Mutating a nanobody against a bacterial thioesterase domain

The target, from a thioesterase domain-containing protein of Pseudomonadota: MFFSDDIKDVAPYNFVLARFEIDFFSSLSFPGTVRAGVGVLRVGKTSLLLKQALFNPARCVAEAYSTIVATDPATGRPRELGDALRMQFRRWLLGPERPQID

The starting binder, a nanobody (VHH): EVQLVESGGGLVQPGGSLRLSCAASGFTISNYAMAWFRQAPGKEREFVAESSRLGRAYYGASVVGRFTMSRDDSKNTVYLQMNSLRAEDTAVYYCAAIDVGRSIFIYDYWGQGTLVTVSS

Backbone model:
Amino acid sequence: MFFSDDIKDVAPYNFVLARFEIDFFSSLSFPGTVRAGVGVLRVGKTSLLLKQALFNPARCVAEAYSTIVATDPATGRPRELGDALRMQFRRWLLGPERPQID
Amino acid sequence: EVQLVESGGGLVQPGGSLRLSCAASGFTISNYAMAWFRQAPGKEREFVAESSRLGRAYYGASVVGRFTMSRDDSKNTVYLQMNSLRAEDTAVYYCAAIDVGRSIFIYDYWGQGTLVTVSS
Repeated sequence: MFFSDDIKDVAPYNFVLARFEIDFFSSLSFPGTVRAGVGVLRVGKTSLLLKQALFNPARCVAEAYSTIVATDPATGRPRELGDALRMQFRRWLLGPERPQID
Repeated sequence: EVQLVESGGGLVQPGGSLRLSCAASGFTISNYAMAWFRQAPGKEREFVAESSRLGRAYYGASVVGRFTMSRDDSKNTVYLQMNSLRAEDTAVYYCAAIDVGRSIFIYDYWGQGTLVTVSS
């Protein structure tokens, strides 16, 4: 009798893109090089609001906002973010800076 | 010289409304994402709202459905309409700007803030 053990630890979350809004300010060509930036704007109960951008060497060419929902891998239903995971996402919060001095 | 100047704060009763304004000078907001943050006594500064360069608005979880952000690029001004105010909305409200042509992660400019007090 043979046993195969391909079982991996099940991640406690799947993340699903629920909404994606993007504006392009310049066209992109292939082949080409772009950089992507991403930050967290809001950590909700079961969701994240991300802010994203694409840059060519000269400037930002696209600005985007994404809503990502955490789901239970077994049921597919929204799942509340645990405190540890919330703290990890809060490290990427786009945060306030000091008020500018004249 | 760059300035962001908030106005419209004041004392209001629970359930009331206020409209905040933020006038920018020294730059044009058309190339910036504009945002509102707030800070209540004893708390960390909290995201309230952001308007993308093209006017899409995004809200913090505690204010969605009650606050509406808008921008008027011709007047170089952004607004925050605050309805159904609660005691928890008491804070100093700050306007901020990000030059999205440089970065999406650093708010380059901040105002001095305007106080909103929600109390009976």

The site was a surface of beta strands and neighboring loops. The binder's CDR2 faced target Glu21, Asp23, Phe25 and Tyr65, while CDR3 lay against target Gly37 to Gly39, Lys51 to Ala53, and the loop at Leu94. Numbering is sequential along each chain rather than by an antibody scheme. Every structure and outcome here was predicted by a model, and none was tested experimentally. Each round mutated the incumbent, meaning the best design so far.

In round 1, calculations indicated that Ser52Tyr in CDR2 strongly disfavored complex formation. The small serine had rested against target Tyr65, and the variant could not be placed reliably on the target. A bulky ring probably had too little room there. The starting design remained the incumbent.

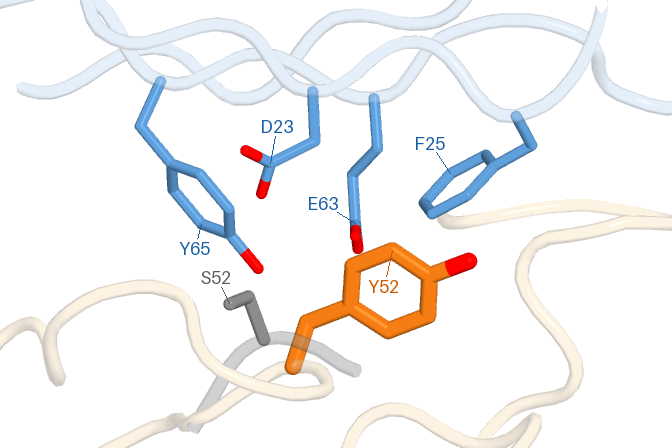
Ser52Tyr, laid onto the earlier pose near target Asp23, Phe25, Glu63 and Tyr65, with the old side chain gray, the new one orange and target residues blue. Dashes in these pictures mark polar contacts in a single prediction; the text follows the consensus of the predictions, so the two can differ.

In round 2, with Arg53Pro in CDR2, predicted recognition of the target was poorer than in the incumbent. The arginine had lain against target Phe25, and no dependable binding arrangement emerged without it. Proline lacks that reach and also restricts the backbone, so either effect may have mattered. It was discarded.

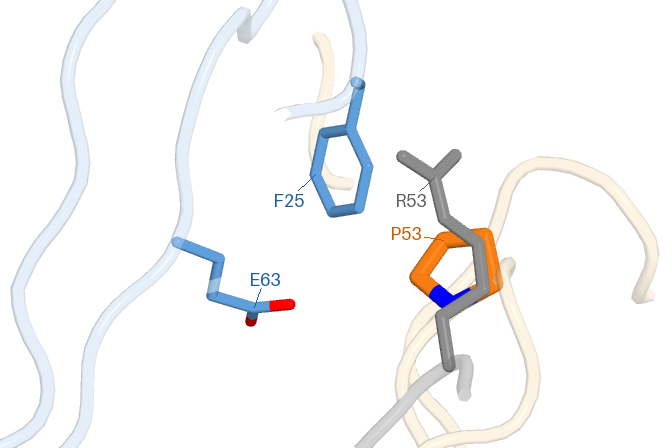
Arg53Pro beside target Phe25 and Glu63.

In round 3, given Tyr58Phe in CDR2, predicted binding dropped. The tyrosine had touched target Glu21, Leu49 and Tyr65 and hydrogen bonded to Glu21. Phenylalanine lacks the hydroxyl for that bond, a possible cause, although the variant's position was too uncertain to confirm it. Tyrosine stayed.

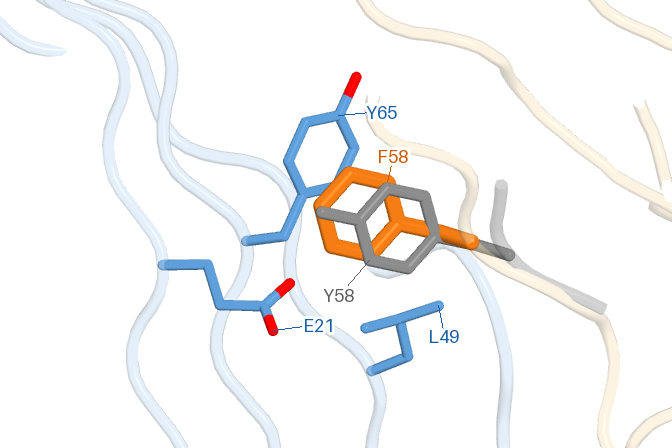
Tyr58Phe among target Glu21, Leu49 and Tyr65.

In round 4, calculations indicated that Val100Pro in CDR3 favored complex formation. Valine had only grazed target Lys51, Phe55, Cys60 and Glu63, and proline made no lasting contact. Elsewhere, binder Arg53 gained a salt bridge to target Glu63, and binder Ala61 met target Arg42. Binder Ile104 traded its contacts with target Gly37 and Gln52 for a backbone hydrogen bond to target Lys51. Proline may therefore have helped by shaping the loop. This variant became the incumbent.

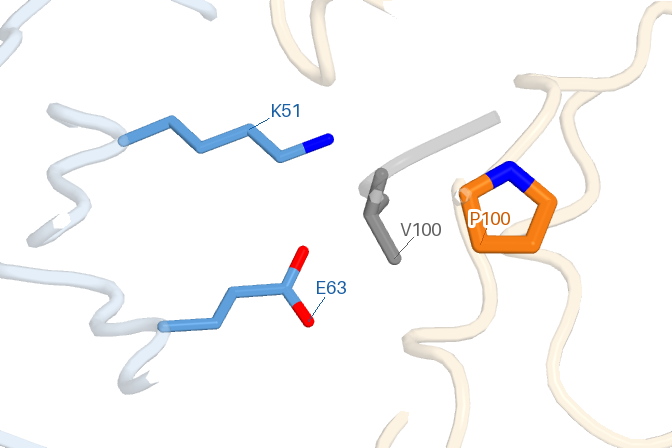
Val100Pro near target Lys51 and Glu63.

In round 5, with Ile106Val in CDR3, predicted recognition was about equal to the incumbent's. Neither side chain held a persistent contact with the target, so removing one methyl group presumably changed little. Isoleucine was retained.

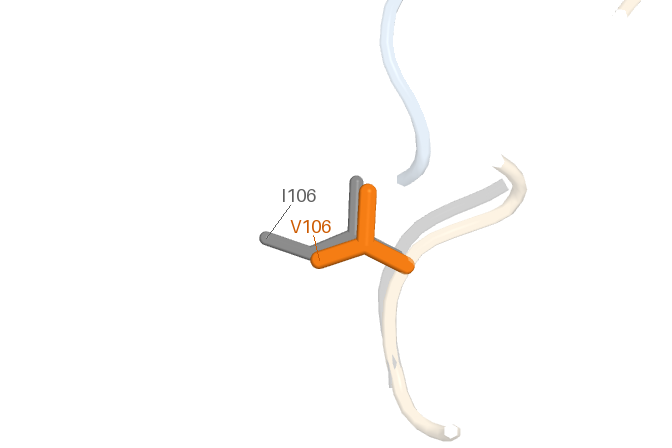
Ile106Val, with no target residue close enough to be drawn.

In round 6, given Tyr58Phe again, now alongside Pro100, predicted binding fell. The ring still touched target Leu49 and Tyr65, but both the hydrogen bond and the packing with target Glu21 disappeared. In this setting the hydroxyl seemed to help engage the glutamate, and the incumbent stood.

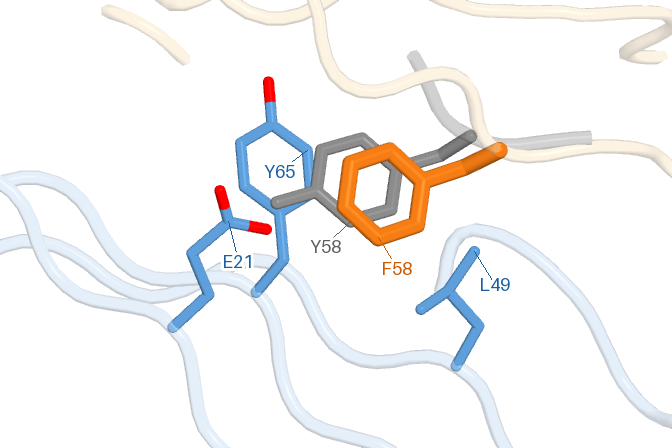
Tyr58Phe in the Pro100 design, with target Glu21, Leu49 and Tyr65.

In round 7, calculations indicated that Leu54Lys and Tyr59Asp in CDR2, with Tyr107Asn in CDR3, disfavored complex formation. Lys54 kept the leucine's contact with target Asp23 and added Phe25. Asp59 preserved a hydrogen bond to target Arg42, which used the binder's backbone. Asn107, however, gave up the tyrosine's packing on target Leu94 and Gly95 and merely brushed Pro96. Losing that broad ring was a plausible cost, but the three effects could not be separated. None was kept.

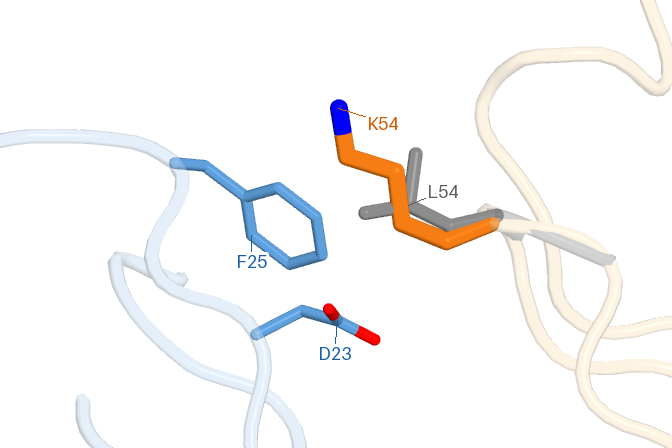
Leu54Lys beside target Asp23 and Phe25.

In round 8, with Arg56Thr, Tyr59Ile and Phe105Arg, predicted recognition was far poorer than the incumbent's, and no credible complex formed in the model. In CDR2, Arg56 had made a salt bridge to target Glu21, and Tyr59 the backbone bond to Arg42. In CDR3, Phe105 had nestled among target Gly37, Val38, Lys51, Gln52, Ala53, Phe55 and Leu94. A positive charge probably suited that largely nonpolar patch badly, especially beside a lysine, though the other mutations may have contributed. All were dropped.

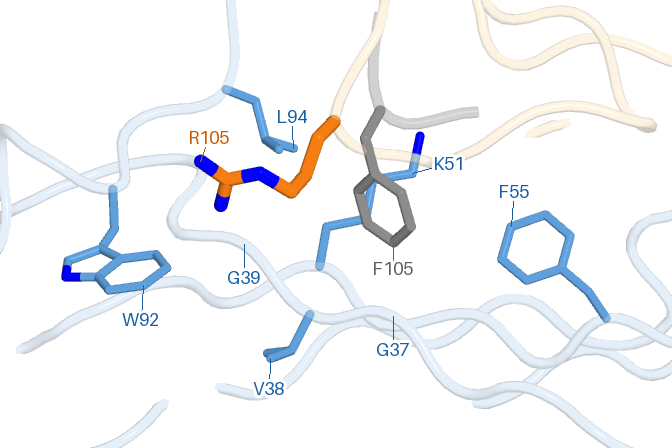
Phe105Arg among target Gly37, Val38, Gly39, Lys51, Phe55, Trp92 and Leu94.

In round 9, given Leu54Gly in CDR2 and Ile98Met in CDR3, predicted binding rose. Glycine all but surrendered the leucine's contact with target Asp23, while the longer, flexible methionine settled against target Lys51, which isoleucine had hardly reached. Binder Pro100 gained a hydrogen bond between backbones with target Cys60, and the backbone of binder Arg53 bonded to target Glu63, although binder Ile104 lost contacts. Better packing at 98 or greater freedom at 54 could have been responsible. Both entered the new incumbent.

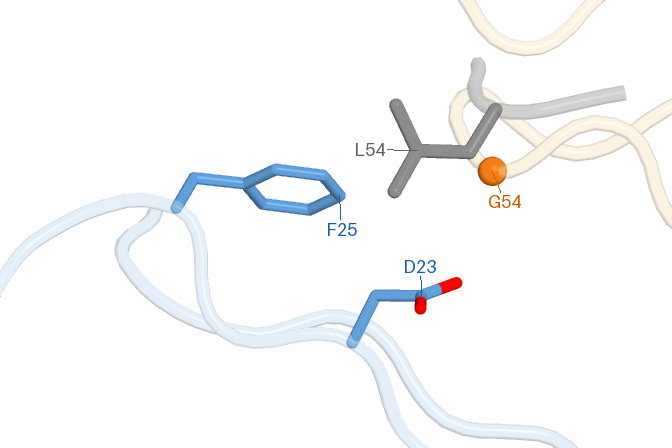
Leu54Gly beside target Asp23 and Phe25.

In round 10, calculations indicated that Phe105Ser disfavored complex formation. Serine held none of the ring's contacts, from target Gly37 and Val38 across to Phe55 and Leu94, and a new contact between binder Tyr107 and target Leu41 evidently did not compensate. This lone mutation suggested that the patch needed a large nonpolar side chain to cover it. Phenylalanine stayed.

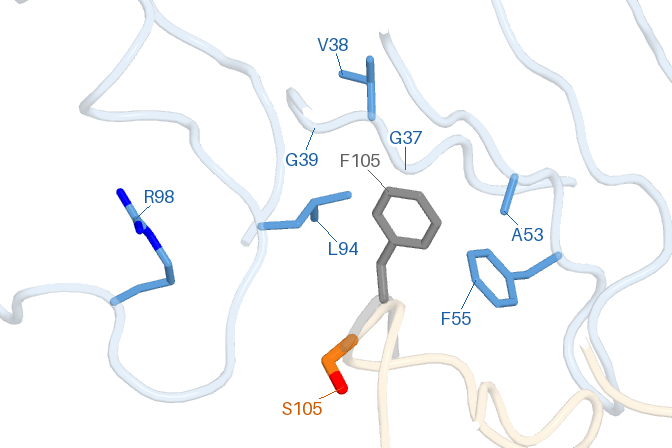
Phe105Ser facing target Gly37, Val38, Ala53, Phe55 and Leu94.

In round 11, with Ser52Leu and Pro100Phe, predicted recognition was much poorer than the incumbent's. Ser52 had touched target Tyr65 and Pro100 had bonded to the backbone of target Cys60, but the variant's placement was unresolved. Crowding at 52 would agree with round 1, though an altered CDR3 shape could also have contributed. The pair was rejected.

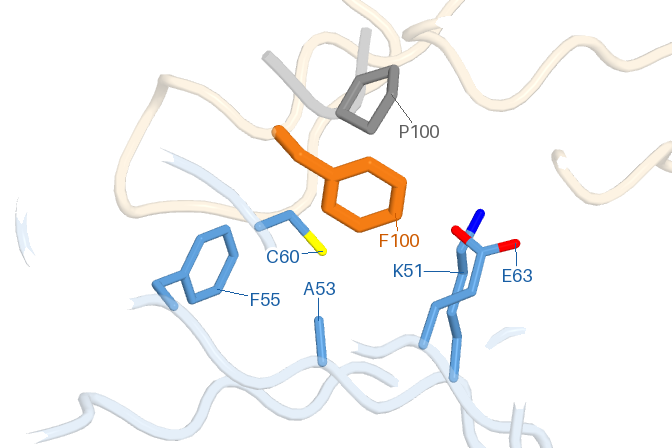
Pro100Phe near target Lys51, Ala53, Phe55, Cys60 and Glu63.

In round 12, given Tyr58Leu and Tyr107Met, predicted binding dropped steeply, leaving no trustworthy model of the complex. Tyr58 had engaged target Glu21, Leu49 and Tyr65, and Tyr107 had rested on target Leu94. Both replacements were hydrophobic but lacked a flat aromatic face, suggesting that shape mattered at one or both positions. The incumbent was unchanged.

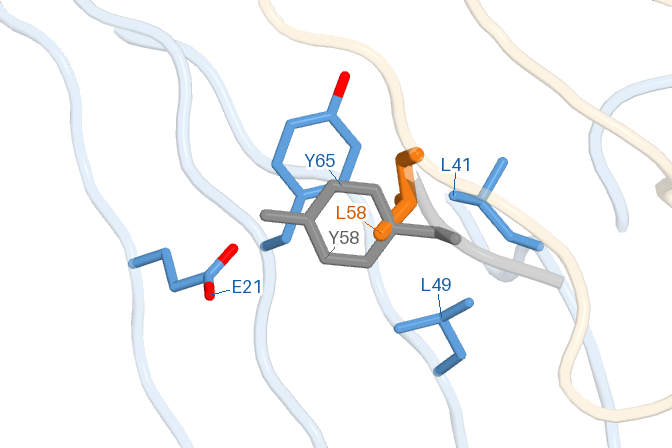
Tyr58Leu among target Glu21, Leu41, Leu49 and Tyr65.

In round 13, calculations indicated that Met98Ser, Ile106Phe and Tyr107Lys, all in CDR3, disfavored complex formation. Ser98 lost the packing on target Lys51, and Lys107 left target Leu94 and only skimmed Glu97. The binder shifted on the target, and Phe106 gained a backbone hydrogen bond with target Glu97. That bond apparently did not offset the lost packing, although no single mutation could be blamed. None was carried forward.

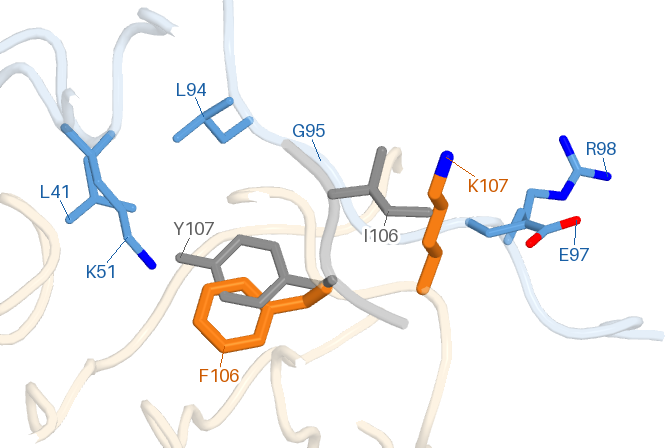
Tyr107Lys and Ile106Phe near target Leu41, Lys51, Leu94, Gly95, Glu97 and Arg98.

In round 14, with Met98Ile and Pro100Met, predicted recognition was poorer than the incumbent's. The restored isoleucine again scarcely reached target Lys51. Met100 touched target Cys60 but lacked the backbone bond seen with proline, and binder Phe105 lost contact with target Phe55. Shorter reach at 98, a looser loop, or both may have been the cause. Met98 and Pro100 remained.

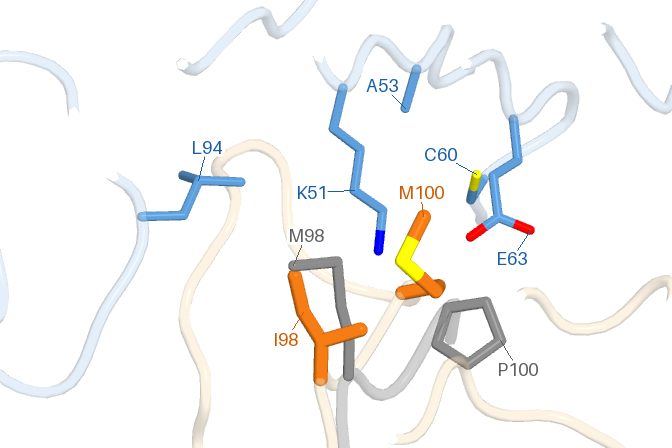
Pro100Met and Met98Ile near target Lys51, Ala53, Cys60, Glu63 and Leu94.

In round 15, given Arg56Lys, Ala57Thr and Tyr58Phe in CDR2, predicted binding rose. Lys56 gave up the arginine's salt bridges to target Glu21 and Asp23, and position 57 made no stable contact before or after. Phe58 lost the hydrogen bond to target Glu21 but, unlike in round 6, kept its packing on all of Glu21, Leu49 and Tyr65. In CDR3, binder Ser103 gained a hydrogen bond to target Arg35 and contact with Phe55, while binder Ile106 reached target Pro96. The local losses did not explain the improvement, which may have come from these distant gains. The effect of Tyr58Phe thus appeared to depend on its surroundings. All three joined the incumbent.

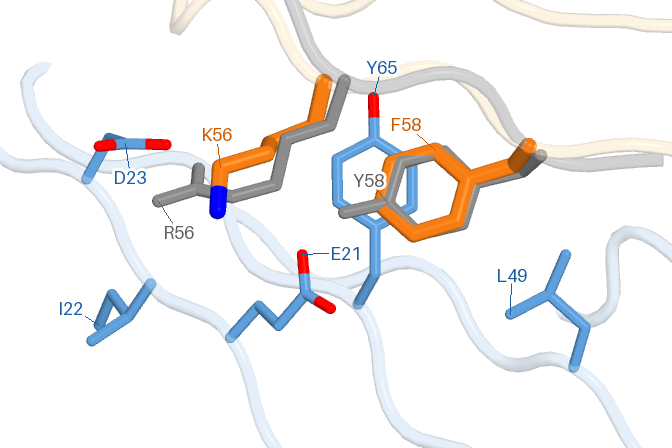
Tyr58Phe and Arg56Lys near target Glu21, Asp23, Leu49 and Tyr65.

In round 16, calculations indicated that Pro100Tyr, Phe105Leu and Tyr107Asp in CDR3 strongly disfavored complex formation. The variant could not be positioned with confidence. It had lost the proline that bonded to target Cys60, the ring covering the patch around target Val38, and the tyrosine lying on target Leu41, Leu94 and Gly95. Any of these losses could have mattered, and all three mutations were discarded.

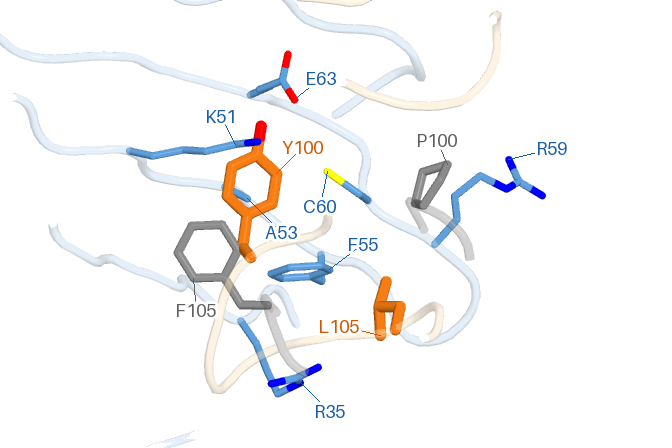
Phe105Leu and Pro100Tyr, laid onto the earlier pose near target Arg35, Lys51, Ala53, Phe55, Cys60 and Glu63.

The best design was that of round 15, carrying Leu54Gly, Arg56Lys, Ala57Thr, Tyr58Phe, Ile98Met and Val100Pro. It was predicted to bind far better than the start, with moderate confidence in its interface.

Its sequence was: EVQLVESGGGLVQPGGSLRLSCAASGFTISNYAMAWFRQAPGKEREFVAESSRGGKTFYGASVVGRFTMSRDDSKNTVYLQMNSLRAEDTAVYYCAAMDPGRSIFIYDYWGQGTLVTVSS

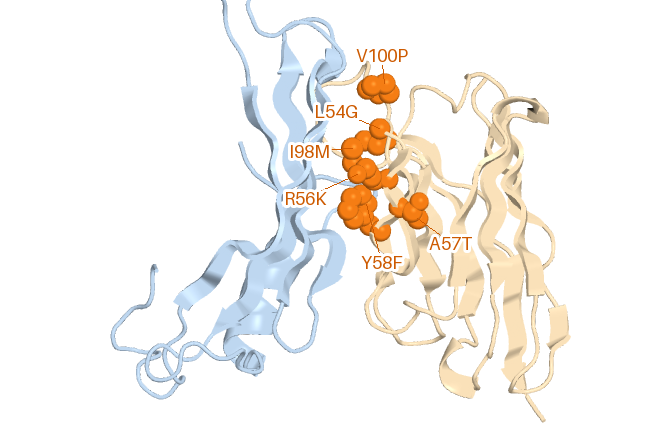
The final complex, with the target pale blue, the binder pale orange and side chains that differ from the start as orange spheres.

In CDR3, the predictions favored phenylalanine at binder position 105, spanning the patch from target Gly37 to Phe55 and Leu94, and proline at 100, whose backbone met target Cys60. With evidence only from combined mutations, they also favored methionine at 98 against target Lys51 and tyrosine at 107 against target Leu41, Leu94 and Gly95.

In CDR2, they favored a small residue at 52, arginine at 53 beside target Phe25 and Glu63, and an aromatic ring at 58 over target Leu49 and Tyr65, with the value of its hydroxyl depending on context. The salt bridges from position 56 appeared dispensable. Binder Glu50, paired with target Lys51, and framework contacts with target Leu41 and Pro96 persisted but were never varied. The changes to avoid, by these predictions, were bulk at 52, proline at 53, replacing the proline at 100 with a large residue, and giving up the aromatic rings at 58, 105 or 107.